Fitting a helical minibinder to molybdenum cofactor sulfurase

How does a small protein hold on to a surface that mixes positive charge, negative charge and nonpolar patches? Charged side chains give up favorable contact with water when they enter an interface, so they need well-placed partners, while nonpolar ones need a close fit. This site on molybdenum cofactor sulfurase poses both problems.

The target sequence, possibly one domain of the protein: MQAGTLAAIWRYPVKALRAEPLAAAAILADGLEGDRTAALVVQTPDHTRAGKPFRGKESPRLHLTADPQTAIAEAAGARVGIALDRTQPRWFDARPVSVLFDLWVRDVEALVGDALDPLRWRPNLFVTAAPSFALREPQLVGAALQCGAVALRVVDTIDRCVTPNYDVVTGESDARVLREVAQQRGNVVGVYCEVVTPGTVRAGDAVTLG

The starting binder, a 74-residue minibinder: MYERKRKAVERLEEEAERLIARLRRARRSGDRSEQRRLVRRIASLNDQIFSLLLYLMFLEAYYARRRRSRRRRR

Backbone model:
Amino acid sequence: MQAGTLAAIWRYPVKALRAEPLAAAAILADGLEGDRTAALVVQTPDHTRAGKPFRGKESPRLHLTADPQTAIAEAAGARVGIALDRTQPRWFDARPVSVLFDLWVRDVEALVGDALDPLRWRPNLFVTAAPSFALREPQLVGAALQCGAVALRVVDTIDRCVTPNYDVVTGESDARVLREVAQQRGNVVGVYCEVVTPGTVRAGDAVTLG
Amino acid sequence: MYERKRKAVERLEEEAERLIARLRRARRSGDRSEQRRLVRRIASLNDQIFSLLLYLMFLEAYYARRRRSRRRRR
């Protein structure tokens, strides 16, 4: 069944930092090539996150920069030492690939009453749904998604934290965003996938539900 | 005060993670009443976490300005 068209591809070379748009991406067995291959790890010994990644919820400004040194300087101003760490192959929150359909963003927009940038949800693959596609995230768990030669299996819905409340251009806060998602969508926007068949995806590729 | 509130955020986040784990179990079992209860509790925790994070950002800016003012007066 046709589900849609791949409209955008994003990766996040440093966890929590700004998205990198791609026209095409290699999807490896463990995720998009170059996705979350680095993180900023908390160095401050007394911090409750010492030894753990600094996250997008910690600052509305992390997703505004692609430069780790800018993020390090800003965290130091808030008395948190962080350092770039490339010693692990991946720094995922849960799963290697996230998929977002535009109709799910439109659902949240309708609840909030304003336009919302899809990058609030930090997807890897952003899909424009086919006119016949009306499924919501819980209905996709267990399903197969095919995009070009790549096959993905939807393994879970994505439960959201406060990070989507931050505007991706300005850093301004909008608490309505998460409030509506929690109250009206069971705290879910988007799906996590595991990679079944690696390959290359390109913007414009058809996405089919198996 | 700042550090105590930071630790409170971490404790609330740990509780939210525990509730999300319970929510996932309720989804698998089909217990819709439990799912609705957990979603409301998670929503409440998320509001508290976000309010605290915004307040911590205010405190960071406030104390940074106070330190700069004290240095200039010297």
């Amino acid at each position: 069944m046709q589900a849609g068209t791949l409209a955008a591809i994003w990766r996040y070379p440093v966890k929590a930092l700004r998205a990198e748009p791609l026209a095409a991406a290699a999807i490896l067995a463990d995720g998009l090539e170059g996705d979350r291959t680095a993180a900023l790890v908390v160095q401050t010994p007394d911090h409750t996150r010492a030894g753990k990644p600094f996250r997008g919820k910690e600052s509305p400004r992390l997703h505004l920069t692609a430069d780790p040194q800018t993020a390090i300087a800003e965290a130091a101003g808030a008395r948190v030492g962080i350092a770039l760490d490339r010693t692990q192959p991946r720094w995922f929150d849960a799963r290697p690939v996230s998929v977002l359909f535009d109709l799910w963003v439109r659902d949240v927009e309708a609840l909030v009453g304003d336009a919302l940038d899809p990058l609030r949800w930090r997807p890897n693959l952003f899909v424009t749904a086919a006119p016949s596609f009306a499924l919501r995230e819980p209905q996709l768990v267990g399903a197969a998604l095919q995009c070009g030669a790549v096959a993905l299996r939807v393994v879970d819905t994505i439960d959201r934290c406060v990070t989507p409340n931050y505007d991706v251009v300005t850093g301004e806060s909008d608490a309505r965003v998460l409030r509506e998602v929690a109250q009206q969508r069971g705290n879910v926007v988007g799906v996590y996938c595991e990679v079944v068949t690696p390959g290359t995806v390109r913007a414009g590729d058809a996405v089919t539900l198996g | 005060m700042y550090e105590r509130k930071r630790k409170a955020v971490e404790r609330l986040e740990e509780e939210a993670e525990r509730l999300i784990a319970r929510l996932r179990r309720a989804r698998r079992s089909g217990d819709r009443s439990e799912q609705r209860r957990l979603v409301r509790r998670i929503a409440s925790l998320n509001d508290q976490i976000f309010s605290l994070l915004l307040y911590l950002m205010f405190l960071e800016a406030y104390y940074a300005r106070r330190r700069r003012s004290r240095r200039r007066r010297r």

All structures and binding effects here come from computer modelling, not from experiments. The binder meets the target with two helices. Each trial edits the best design so far, called the template, and is compared with it.

What does Glu10Met do in the binder's first helix? Prediction: affinity decreases. Glu10 rests against target Thr48 and forms a salt bridge with Arg55, though it also lies near the like-charged Glu58. With methionine, the model cannot place the binder reliably. The lost charge pairing may matter more than any relief from repulsion.

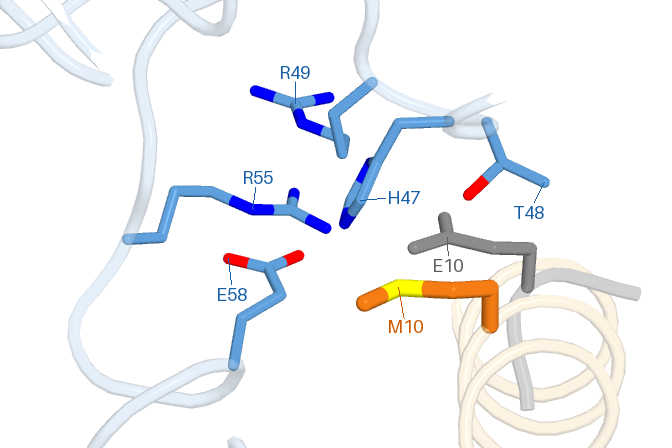
Glu10Met near target Thr48, Arg49, Arg55 and Glu58, with the old side chain in gray, the new one in orange and target residues in blue. Throughout, dashed lines are the polar contacts of just the one model drawn; only those that persist from model to model count as bonds in the text.

What happens with Glu13Asp, one turn along? Prediction: affinity increases greatly, and this becomes the template. Aspartate keeps the salt bridges to target Arg55 and Lys57 with a shorter side chain. Elsewhere, binder Glu10 gains a salt bridge to Arg49, Val39 meets Ala182, and Asn46 meets Val162. The shorter acid may let both helices settle more closely.

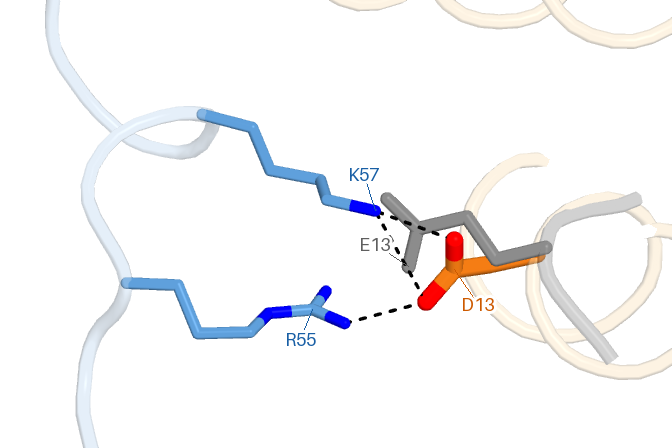
Glu13Asp with target Arg55 and Lys57.

How does Ala43Leu fare in the second helix? Prediction: affinity is essentially unchanged, so the template keeps alanine. Ala43 only grazes target Ala182, whereas leucine lies against Arg179, Ala182 and Gln183. The added contact brings no evident benefit here.

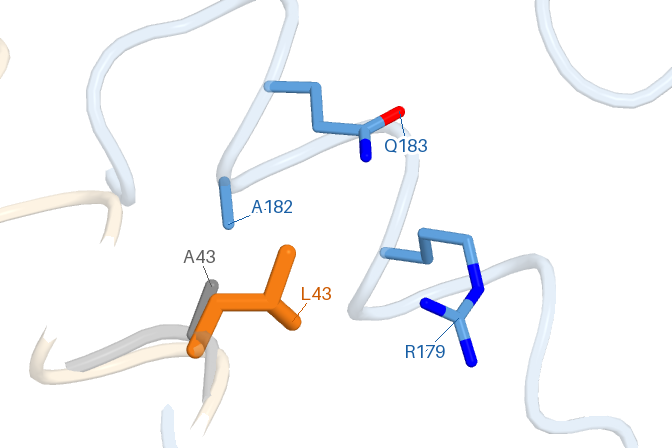
Ala43Leu with target Arg179, Ala182 and Gln183.

What about exchanging one base for another with Arg24Lys? Prediction: the calculation favors the edit, and it joins the template. Both side chains form salt bridges with target Asp156 and Asp159. Lysine's compact charged tip may suit this acidic pair, but the contacts alone do not explain the gain.

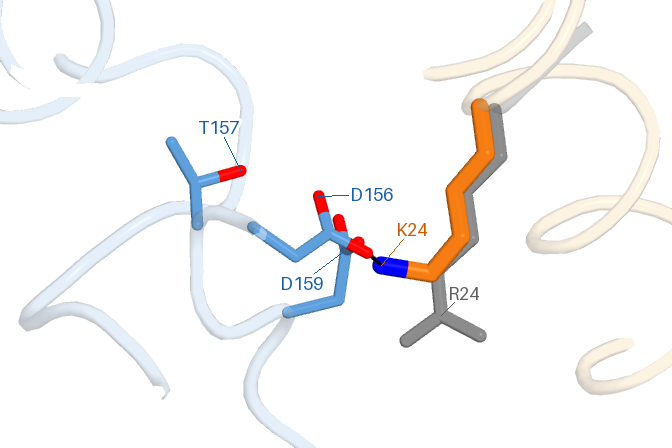
Arg24Lys with target Asp156, Thr157 and Asp159.

What comes of combining Phe50Leu and Ala64Asp? Prediction: the pair is disfavored. The binder's Phe50 nestles among target Val162, Asn165, Tyr166, Ser173 and Ala175, which leucine only brushes. Ala64 lightly touches Gly77, while aspartate finds no lasting partner. Binder Leu53 gains contact with Glu58. A poorly filled patch at position 50 is a plausible cause, but the two edits cannot be separated.

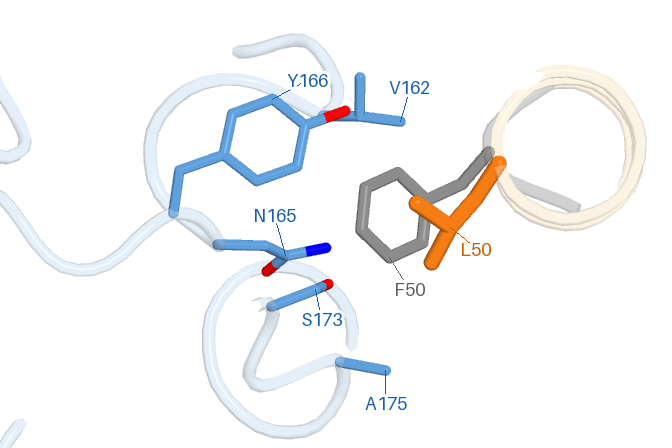
Phe50Leu with target Val162, Asn165, Tyr166, Ser173 and Ala175.

How does the template respond to Asp13Gln? Prediction: affinity decreases sharply. Asp13 pairs with target Arg55 and Lys57, and the glutamine variant has no dependable modelled placement. An amide can hydrogen-bond but cannot balance those positive charges. Taken with the glutamate result, this suggests that both charge and length matter.

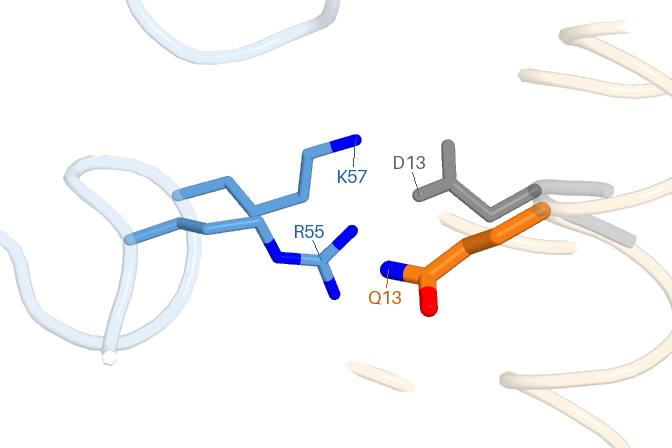
Asp13Gln, laid onto the template's pose, with target Arg55 and Lys57.

What if Ala43Leu is paired with Asp47Glu? Prediction: affinity increases, and both edits enter the template. Leucine again covers target Arg179, Ala182 and Gln183. Asp47 bridges to Arg179 in the starting design but has no stable partner by this stage, and the longer glutamate restores that bridge. Leucine alone was neutral on an earlier template, which points to glutamate or the combination, though glutamate is not tested alone.

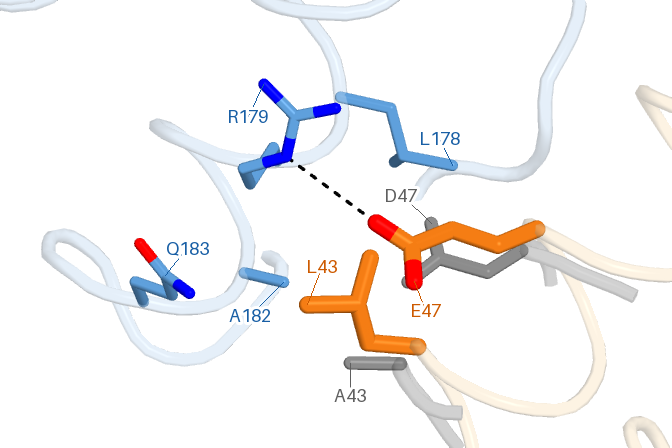
Ala43Leu and Asp47Glu with target Arg179, Ala182 and Gln183.

What is the effect of Ile20Lys, beside target Asp159? Prediction: the calculation disfavors it. Lysine leans on Asp159 as isoleucine does, without forming a salt bridge. Binder Leu53 gains contact with Glu58, but Arg6 loses its salt bridge to that residue. The new charge may pay for leaving water without gaining a partner.

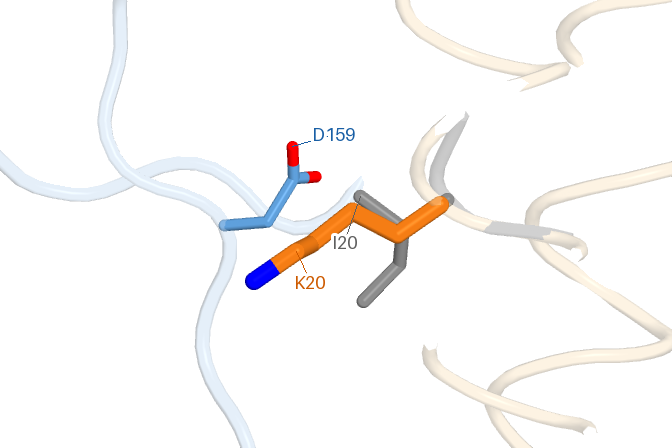
Ile20Lys with target Asp159.

Does Lys7Arg make a difference? Prediction: affinity stays about the same, and lysine remains. Either side chain rests on target Thr48, a contact that seems indifferent to which basic group it carries.

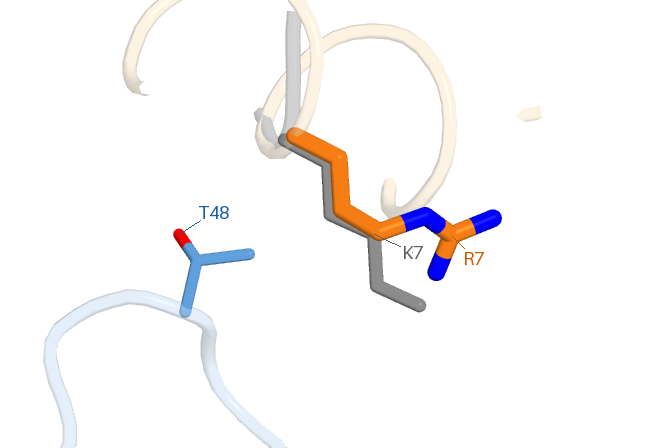
Lys7Arg with target Thr48.

Where does Glu10Pro lead? Prediction: affinity decreases. Proline still touches target Thr48 and Arg49, but glutamate's salt bridges to Arg49 and Arg55 disappear. Nearby, binder Arg6 trades its Glu58 bridge for contact with Val80, while Asp13 leans on Lys57 and Glu17 pairs with it. These gains apparently fail to replace the acid, and proline may also strain the helix.

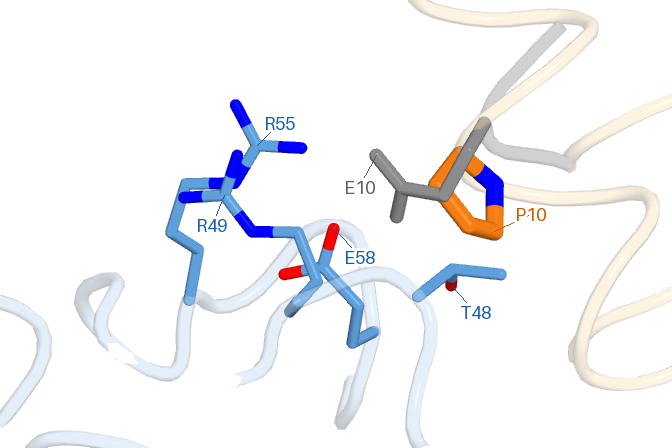
Glu10Pro with target Thr48, Arg49, Arg55 and Glu58.

How do Leu43Val and Glu60Arg perform together? Prediction: the calculation strongly disfavors them. Valine keeps target Ala182 and Gln183 but no longer reaches Arg179, while position 60 touches Ala78 with either charge. Binder Tyr2 gains contact with Ala78, but Lys24 loses its Asp159 bridge and Val39 leaves Ala182 and Gly186. The disturbance is widespread, and this trial alone cannot assign it to either edit.

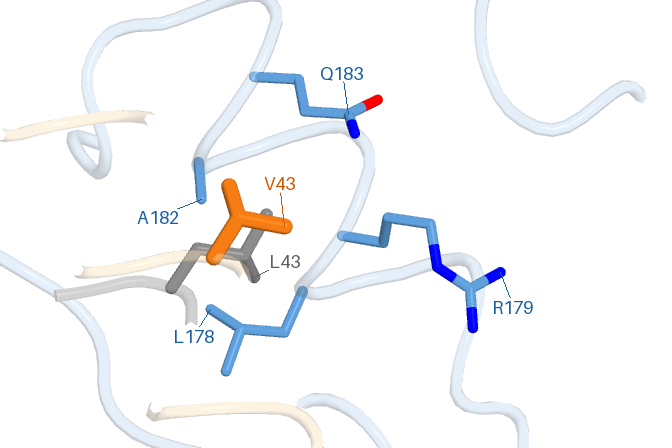
Leu43Val with target Arg179, Ala182 and Gln183.

What does reversing a charge with Glu10Arg do? Prediction: affinity falls. Arginine retains only the contact with target Thr48, and binder Asn46 loses touch with Val162. Although a base could in principle pair with Glu58, no such bridge appears. Methionine, proline and arginine all lack the negative charge that seems to suit target Arg49 and Arg55.

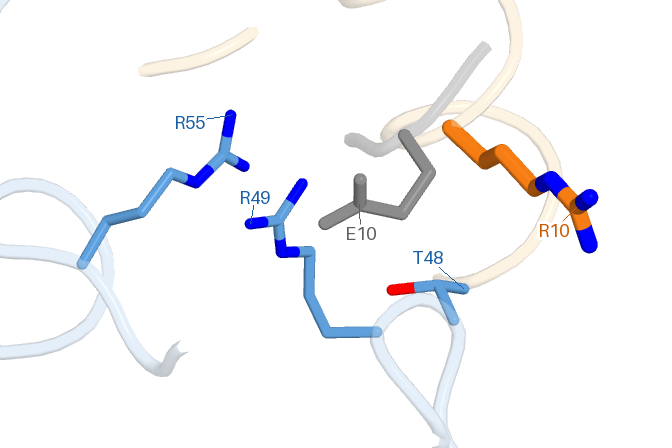
Glu10Arg with target Thr48, Arg49 and Arg55.

How does the larger ring of Phe50Trp fare? Prediction: it is disfavored by the calculation. Tryptophan keeps phenylalanine's neighbors and adds a hydrogen bond to target Tyr166. However, binder Leu43 loses Gln183 and Asn46 loses Val162. The extra bulk may push the second helix away, costing more than the hydrogen bond returns.

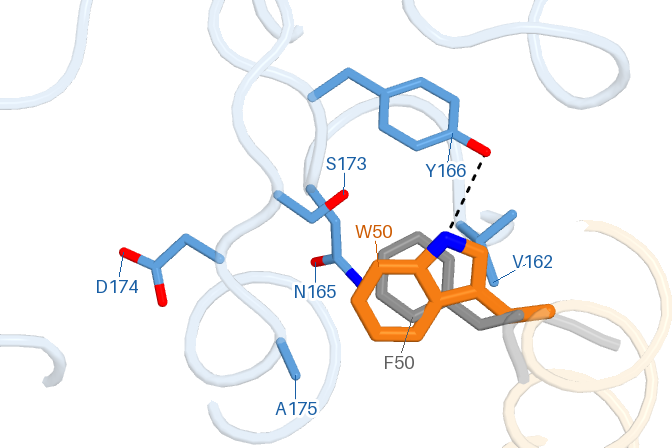
Phe50Trp with target Val162, Asn165, Tyr166, Ser173 and Ala175.

What follows from the charge reversal Lys7Glu? Prediction: affinity shows no appreciable change, so the template stands. Glutamate lies against target Thr48 just as lysine and arginine do. This contact probably uses the nonpolar stem that all three share.

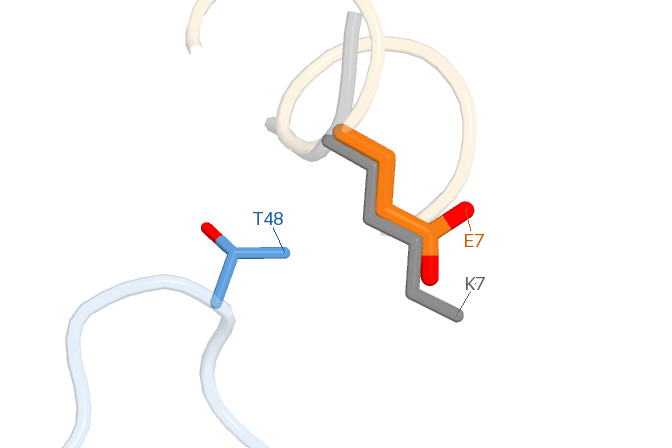
Lys7Glu with target Thr48.

What does Arg27Gln do farther along the first helix? Prediction: affinity drops steeply. Arg27 forms a salt bridge with target Asp159 and hydrogen bonds with Thr157 and the backbone of Gly186. With glutamine, the model finds no trustworthy arrangement of the complex. A shorter, neutral side chain probably cannot tie these groups together.

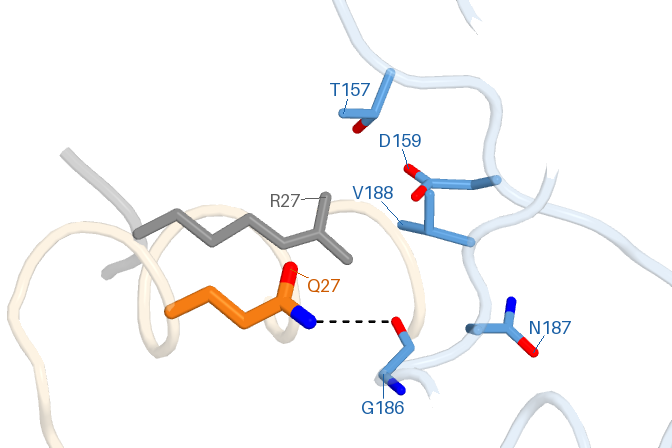
Arg27Gln with target Thr157, Asp159 and Gly186.

What does Leu43Val do by itself? Prediction: affinity decreases greatly. Valine touches only target Ala182, giving up Arg179 and Gln183. Binder Val39 also loses Ala182, while Arg67 gains contact with Gly77. This edit is therefore enough for a large predicted loss without Glu60Arg. Since alanine matched leucine on an earlier template, size is an incomplete explanation. Valine branches right beside the backbone, which may suit this helix and its fit poorly.

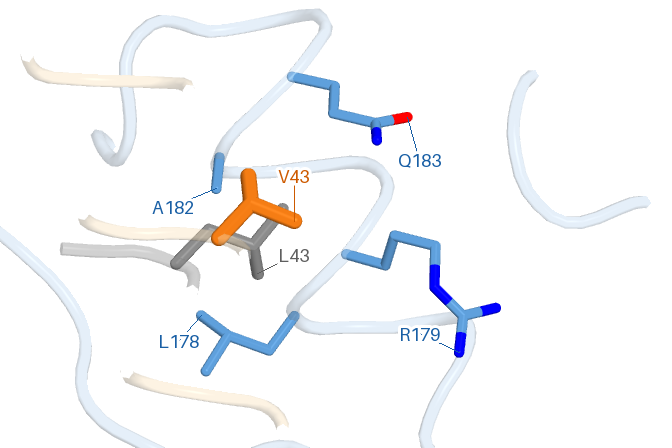
Leu43Val with target Leu178, Arg179, Ala182 and Gln183.

What results from Val39Ser together with Asn46Gln? Prediction: the calculation disfavors the combination. The binder's Val39 sits against target Ala182, Gly186 and Asn187, whereas serine only skims the first two. Glutamine at position 46 keeps Leu178 but exchanges Val162 for Cys161. Reduced nonpolar contact, the longer amide or both could be responsible.

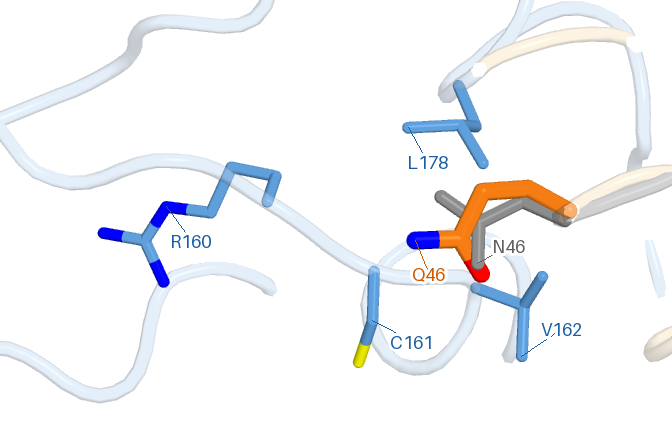
Asn46Gln with target Cys161, Val162 and Leu178.

The best design overall carries Glu13Asp, Arg24Lys, Ala43Leu and Asp47Glu. Its predicted affinity is far higher than that of the starting binder, and its interface is modelled with confidence.

Its sequence: MYERKRKAVERLDEEAERLIARLKRARRSGDRSEQRRLVRRILSLNEQIFSLLLYLMFLEAYYARRRRSRRRRR

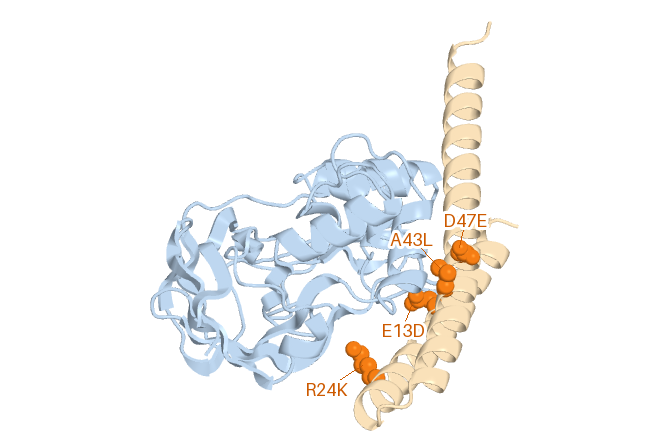
The final complex, with the target in pale blue, the binder in pale orange and side chains that differ from the start as orange spheres.

On the binder's first helix, the predictions favor acids facing the target's basic patch: glutamate at 10 for Arg49 and Arg55, and the shorter aspartate at 13 for Arg55 and Lys57. Farther along, they favor bases facing the acidic strand, with lysine at 24 for Asp156 and Asp159, and arginine at 27 for Thr157, Asp159 and the Gly186 backbone. Isoleucine is preferred to lysine at 20, while position 7 accepts either charge.

On the second helix, they favor leucine at 43 together with glutamate at 47 around target Arg179, and phenylalanine at 50 against the Val162 and Tyr166 patch. Keeping binder Val39 and Asn46 is also supported, though they are tested only as a pair. The changes to avoid, according to the calculations, are removing the charge at 10, 13 or 27, placing valine at 43, and enlarging the ring at 50.